Scientist: The target is a DUF1033 family protein from Planococcus, with this sequence: MHEIFYTKGFEEPWWMLEGWEKDIRDQKSFDEFQEALAYFEERKKGMDQKFSSSKSKGQGAVAFWNEGDLAFCEECEENLQIYHGLLWTHNKKPINSF

The starting minibinder is: GVLEELLSDLKKLKRKLSSRTVQRALRAHGFSVEAMDDAFEAGIQSVRAYAEDGAPIDFDRLRALMRRVPDTPALARFKATAQRIFASVDRLN

Structure prediction before any mutation:
């Protein structure tokens, strides 16, 4: 099963560190690779238009941000950059085909 | 346990590496934040392999970089977090 997550948090989506699931704002599942690919590319295209900066990690993870869009991280006691992410997994593992 | 402590410290280290204060200090001493991120990512991937099939955890790239990081107030907590990670890795391997 293919899943595509939209995340919002203090880390790029590909780190998947402890508690990353709390950053998930929406997700969508697909049975077929081609359906997942079409959705991922359309979502990425829309986010490219909304954010000034982006960075990809492989074919299935992209971070988007506007430089200086910070939020206070209480655990860190400082403001950190907000990242919006798209993360594509297949059977619970990131897609990292190259 | 030790693994839970490691996972918590990994998150803390990434957030410290995202700090503008830490990044500015690293760059002022000639370090690449991107190189630090890459070394950290390699370590994270080895933790995942350890969790999946017991492969040894490998933070050698980050260890090598961290040996060169100076002891300054701006980098003290960053270094302390990295050292806790390395200690946890040694205990698990």
């Amino acid at each position: 099963m293919h899943e595509i997550f939209y995340t919002k948090g203090f880390e790029e989506p590909w780190w998947m560190l402890e508690g990353w699931e709390k950053d998930i704002r929406d997700q969508k599942s697909f049975d077929e690779f081609q359906e997942a690919l079409a959705y991922f590319e359309e979502r990425k295209k829309g986010m490219d238009q909304k954010f000034s900066s982006s960075k990809s990690k492989g074919q299935g993870a992209v971070a988007f941000w506007n430089e200086g869009d910070l939020a206070f991280c209480e655990e860190c006691e400082e403001n950190l950059q907000i990242y919006h992410g798209l993360l594509w997994t297949h059977n619970k593992k990131p897609i990292n085909s190259f | 346990g030790v693994l839970e402590e490691l996972l918590s410290d990994l998150k803390k280290l990434k957030r410290k590496l995202s700090s503008r204060t830490v990044q500015r200090a690293l760059r002022a001493h000639g370090f690449s934040v991107e190189a630090m991120d890459d070394a950290f990512e390699a370590g994270i991937q080895s933790v995942r392999a350890y969790a999946e099939d017991g492969a040894p955890i490998d933070f050698d790239r980050l260890r090598a970089l961290m040996r060169r990081v100076p002891d300054t107030p701006a980098l003290a907590r960053f270094k302390a977090t990295a050292q806790r990670i390395f200690a946890s890795v040694d205990r698990l391997n």

Colleague: All structures and binding effects here are computed predictions that only experiments could confirm.

Scientist: In binder helix 3, R48 hydrogen-bonds to the backbone of target W15. What does R48I do?

Colleague: It is expected to hurt. I48 has no steady target contact, probably because its side chain is shorter and cannot donate a hydrogen bond. Elsewhere, binder R77 gains a salt bridge to target E77, while binder E52 loses one to target K93.

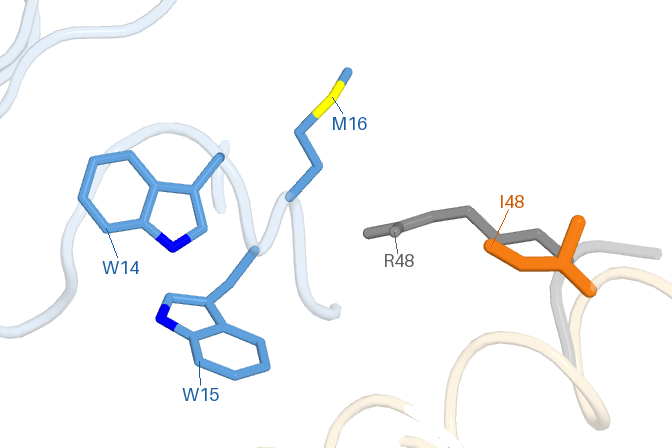
R48I beside target W14, W15 and M16, with the old side chain gray, the new one orange and target residues blue. Dashes in these pictures mark polar contacts in a single prediction; the discussion ignores those that don't recur across predictions.

Scientist: And R20W, in helix 2, where the arginine only grazes target L70 and E78?

Colleague: This is also predicted to hurt. W20 rests against target G68, and binder E52 loses its salt bridge. Removing a positive charge near an acidic patch may be the cost.

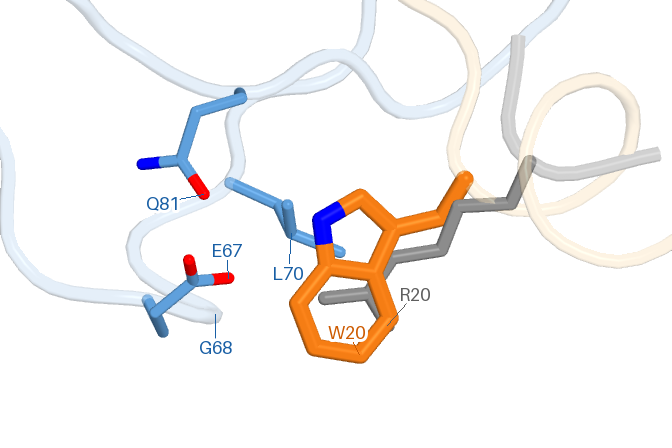
R20W with target E67, G68, L70 and Q81.

Scientist: L7, in binder helix 1, just brushes target E18. How does L7F fare?

Colleague: It is expected to hurt badly. F7 still hardly reaches E18. Binder K11 gains contact with target L17, and the salt bridges change as they do with R48I, but none of this clearly explains so large a setback.

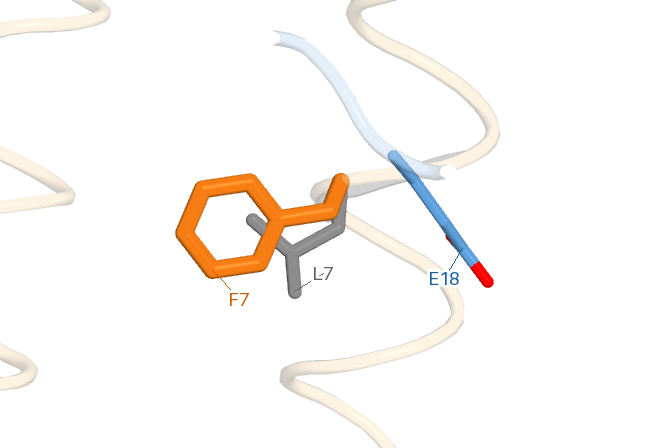
L7F beside target E18.

Scientist: What about R48E, at the arginine that bonds to the backbone of target W15?

Colleague: The prediction is that it hurts greatly. The binder sits differently, and E48 has no steady partner. Glutamate cannot donate that hydrogen bond either, and its charge may be unwelcome on this acidic surface.

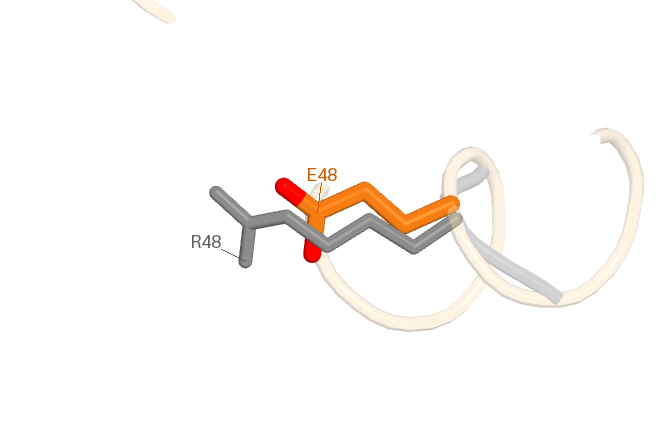
R48E, with the old binder laid onto the new pose and no target residue close enough to draw.

Scientist: Binder D38, in helix 3, has no consistent target contact. What happens with D38W?

Colleague: It is expected to hurt severely. The variant cannot be placed on the target with any certainty, so there are no reliable contacts to explain why.

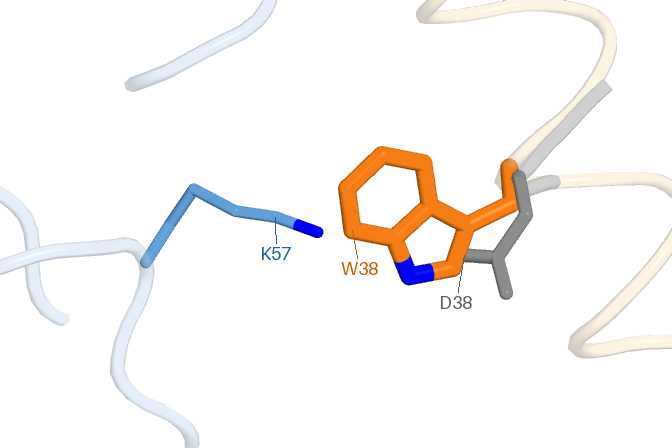
D38W laid onto the earlier design's pose, with target K57.

Scientist: K16, in binder helix 1, also lacks a steady partner. What does K16L do?

Colleague: This replacement is expected to help, and the variant becomes the best design so far. L16 packs against target C76, whose nonpolar side chain plausibly suits leucine. Binder T21 gains hydrogen bonds to target E78, and binder R77 gains one to the backbone of target E75. In exchange, binder R15 leaves C76 and binder S19 loses its hydrogen bond to E78.

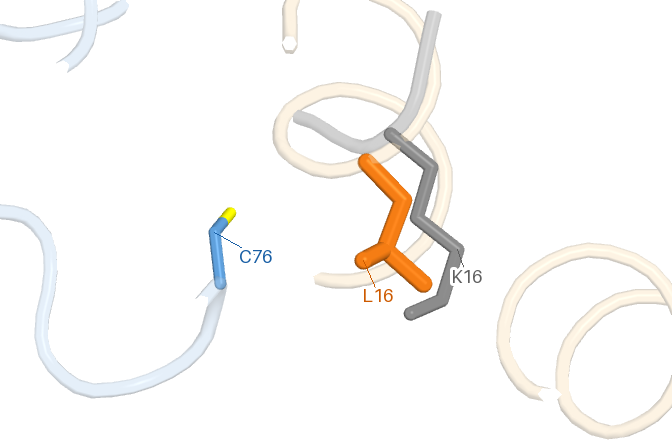
K16L beside target C76.

Scientist: With L16 kept, what about E52D, where the helix 3 glutamate forms a salt bridge with target K93?

Colleague: Little change is predicted, so E52 stays. Aspartate makes the same bridge, apparently untroubled by its shorter reach.

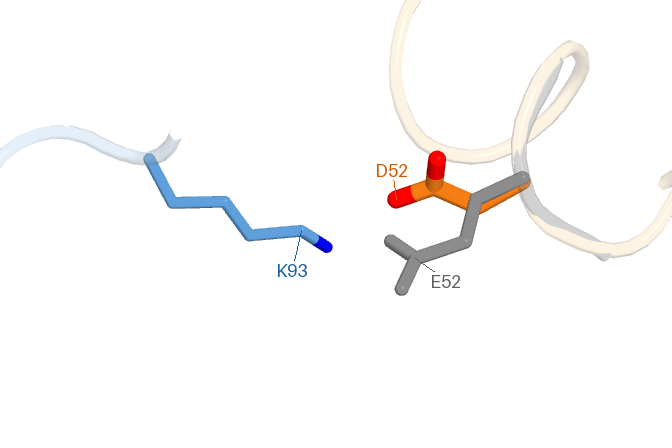
E52D beside target K93.

Scientist: Binder K11, in helix 1, hydrogen-bonds to the backbone of target E18. How does K11E compare?

Colleague: It is expected to hurt a great deal. The binder adopts another pose, with no lasting contact at this position. The likely cause is repulsion from the nearby target glutamates.

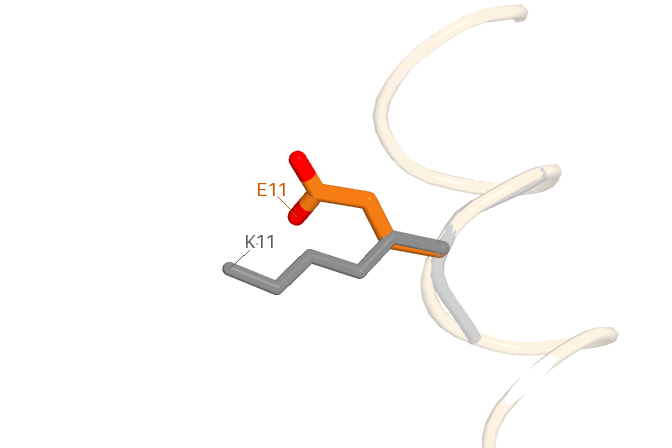
K11E, with the old binder laid onto the new pose and no target residue close enough to draw.

Scientist: In helix 3, binder E41 lies against target W15 and forms a salt bridge with target K57. What about E41Y?

Colleague: It is predicted to help, and joins L16 in the best design so far. Y41 gives up the salt bridge but packs against target W14, W15 and K57. Its broad ring probably fits the two tryptophans and the lysine's hydrocarbon stem better.

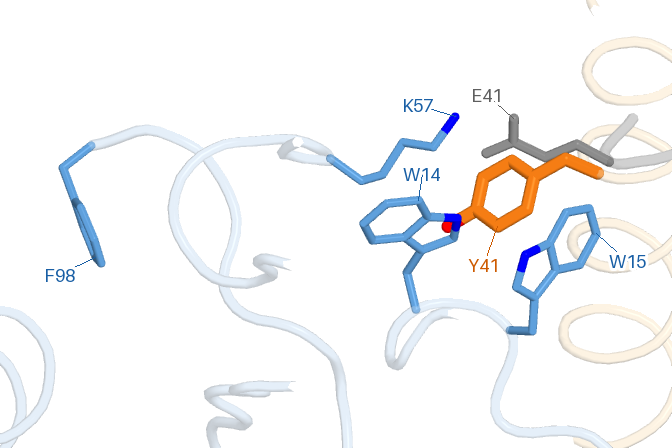
E41Y with target W14, W15, K57 and F98.

Scientist: And F31L, in a binder loop with no steady target contact?

Colleague: The expected effect is neutral, so F31 remains. Leucine does not engage the target either, which may be why.

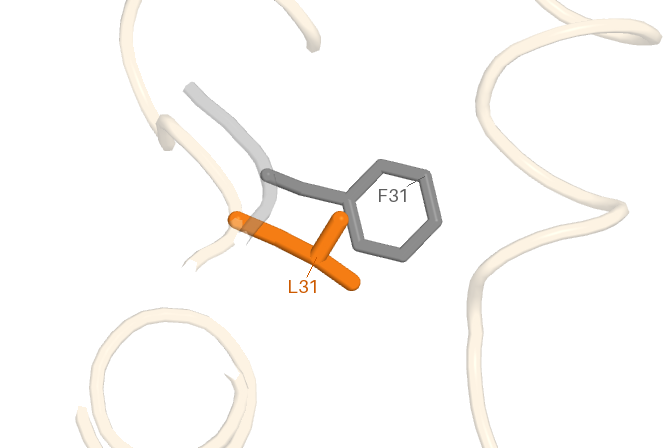
F31L, with no target residue close enough to draw.

Scientist: F40, in binder helix 3, rests against target W15. What does F40L do?

Colleague: It is expected to help, so the best design so far now carries L16, Y41 and L40. Leucine keeps the W15 contact, and binder K11 gains packing against target L17. Perhaps the smaller side chain lets the surfaces settle together more snugly.

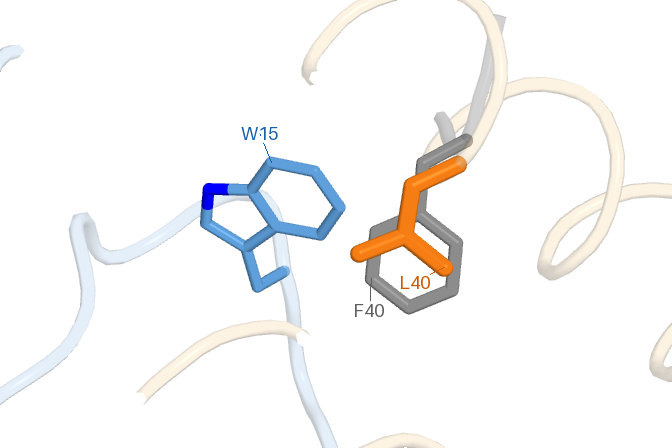
F40L beside target W15.

Scientist: In this design, binder E52 only skims target K93. How does E52H fare?

Colleague: It is predicted neither to help nor to hurt, and is not kept. H52 has no steady partner, and binder I44 loses contact with target L17. The marginal pairing with K93 seems to contribute little.

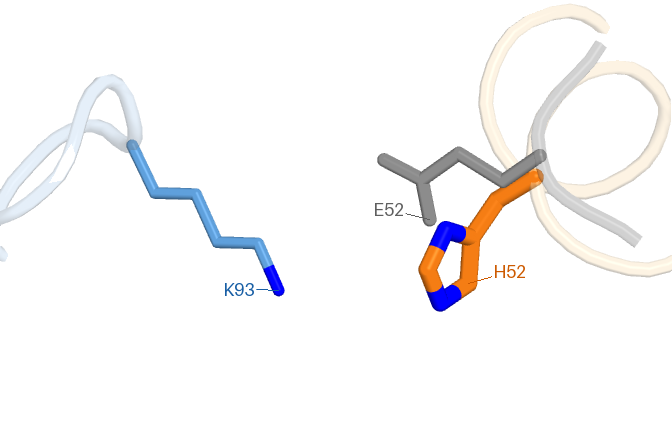
E52H beside target K93.

Scientist: Binder K14, in helix 1, forms a salt bridge with target E12 and lies along target W15 and L17. What about K14M?

Colleague: That is expected to hurt substantially. Methionine packs against target E11, W15 and L17, but the bridge is gone, and binder D37 now sits close to the like-charged E12. Other contacts shift too: binder L7 and S8 lose target E18, while binder D38 pairs with target K57. The lysine's charge probably offsets the neighboring acids in a way that packing cannot.

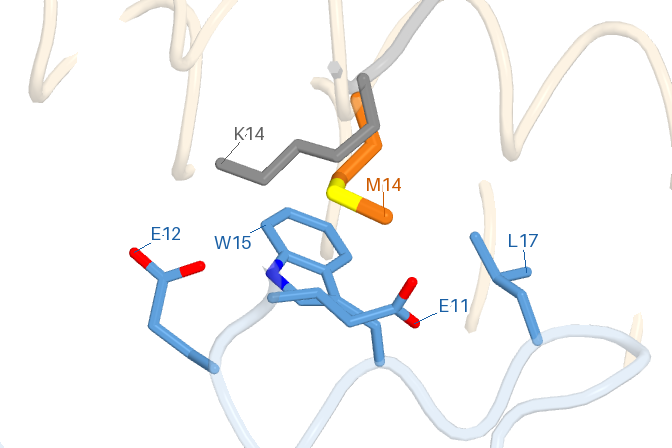
K14M with target E11, E12, W15 and L17.

Scientist: Binder L7 now packs against target E18. What happens with L7K?

Colleague: No real difference is expected, and L7 stays. K7 makes the same contact without a salt bridge. Given L7F, this position may accept an aliphatic stem more readily than a bulky ring.

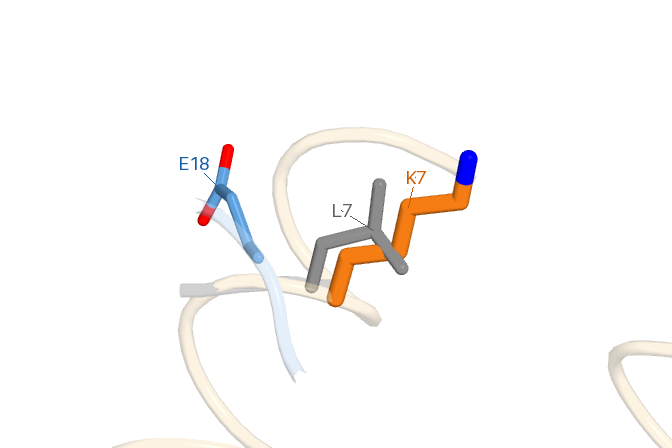
L7K beside target E18.

Scientist: And K11I, where the lysine now touches target L17 and bonds to the backbone of target E18?

Colleague: Predicted binding is about the same, so K11 is retained. I11 packs against both residues, though its own hydrogen bond to E18 and that of binder S8 are lost. Packing may compensate, which suggests that K11E suffers more from adding a negative charge than from removing a positive one.

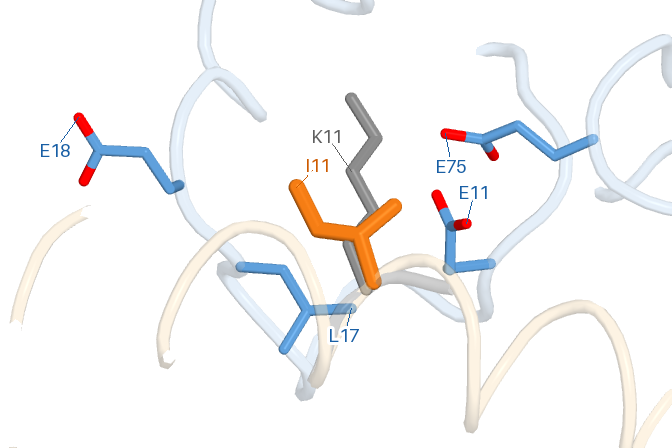
K11I with target E11, L17, E18 and E75.

Scientist: E4, in binder helix 1, scarcely reaches target E18. What does E4F do?

Colleague: It is expected to make little difference and is not carried forward. F4 leans on E18, but binder L7 and S8 lose that residue, and binder I44 loses target L17. The gain and losses may cancel.

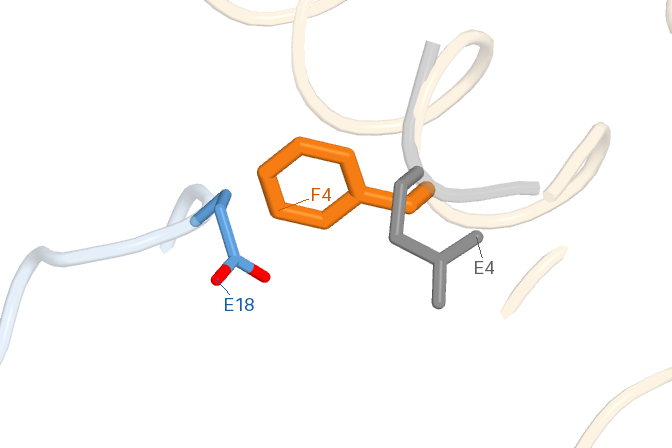
E4F beside target E18.

Scientist: Binder R15, in helix 1, packs against target F10, E11, C73 and L80, with salt bridges to target E11 and E75. What about R15H?

Colleague: The prediction is essentially unchanged, so R15 stays. H15 still packs against F10, E11 and L80, and hydrogen-bonds to E11. That seems to suffice without the salt bridges.

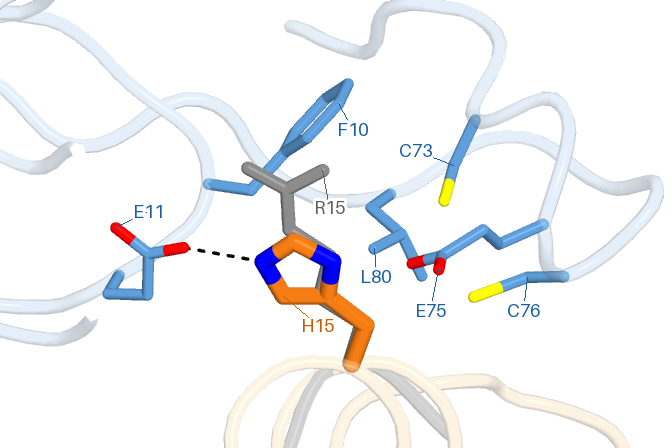
R15H with target F10, E11, C73, E75, C76 and L80.

Scientist: Which design is best overall?

Colleague: K16L+E41Y+F40L, which has a confidently modelled interface and is predicted to bind far better than the start. Its sequence is: GVLEELLSDLKKLKRLLSSRTVQRALRAHGFSVEAMDDALYAGIQSVRAYAEDGAPIDFDRLRALMRRVPDTPALARFKATAQRIFASVDRLN

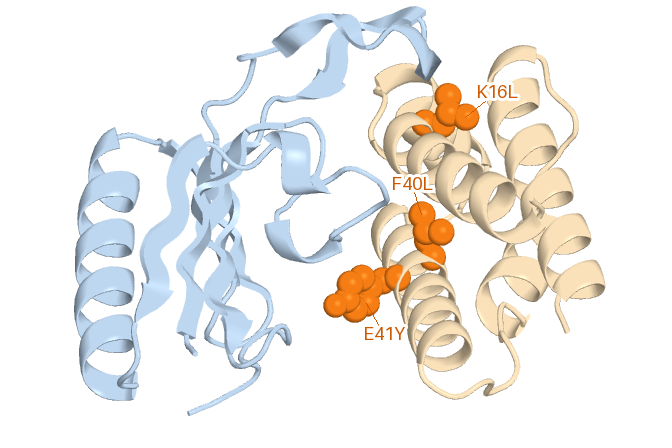
The whole final complex, with the target pale blue, the binder pale orange and the K16L+E41Y+F40L side chains as orange spheres.

Scientist: What does this target want from a binder?

Colleague: The predictions favor nonpolar packing alongside well-placed positive charges. Binder helix 3 gathers around target W15, with leucine preferred to phenylalanine at 40, tyrosine preferred to glutamate at 41, and D37 and I44 adding contact. Arginine at 48 supplies hydrogen bonds to the backbone of target W15 and M16.

In helix 1, they favor lysine at 14 to pair with target E12, and leucine at 16 against target C76. Position 11 accepts lysine or isoleucine against target L17, and position 15 accepts arginine or histidine against target F10, E11 and L80. Binder R20, T21 and R77 add hydrogen bonds around target E75 to E78.

They argue against glutamate at binder positions 11 and 48, and against trading K14 or R48 for a nonpolar side chain. They also disfavor bulky aromatics at 7, 20 and 38, even though those positions begin with little or no target contact.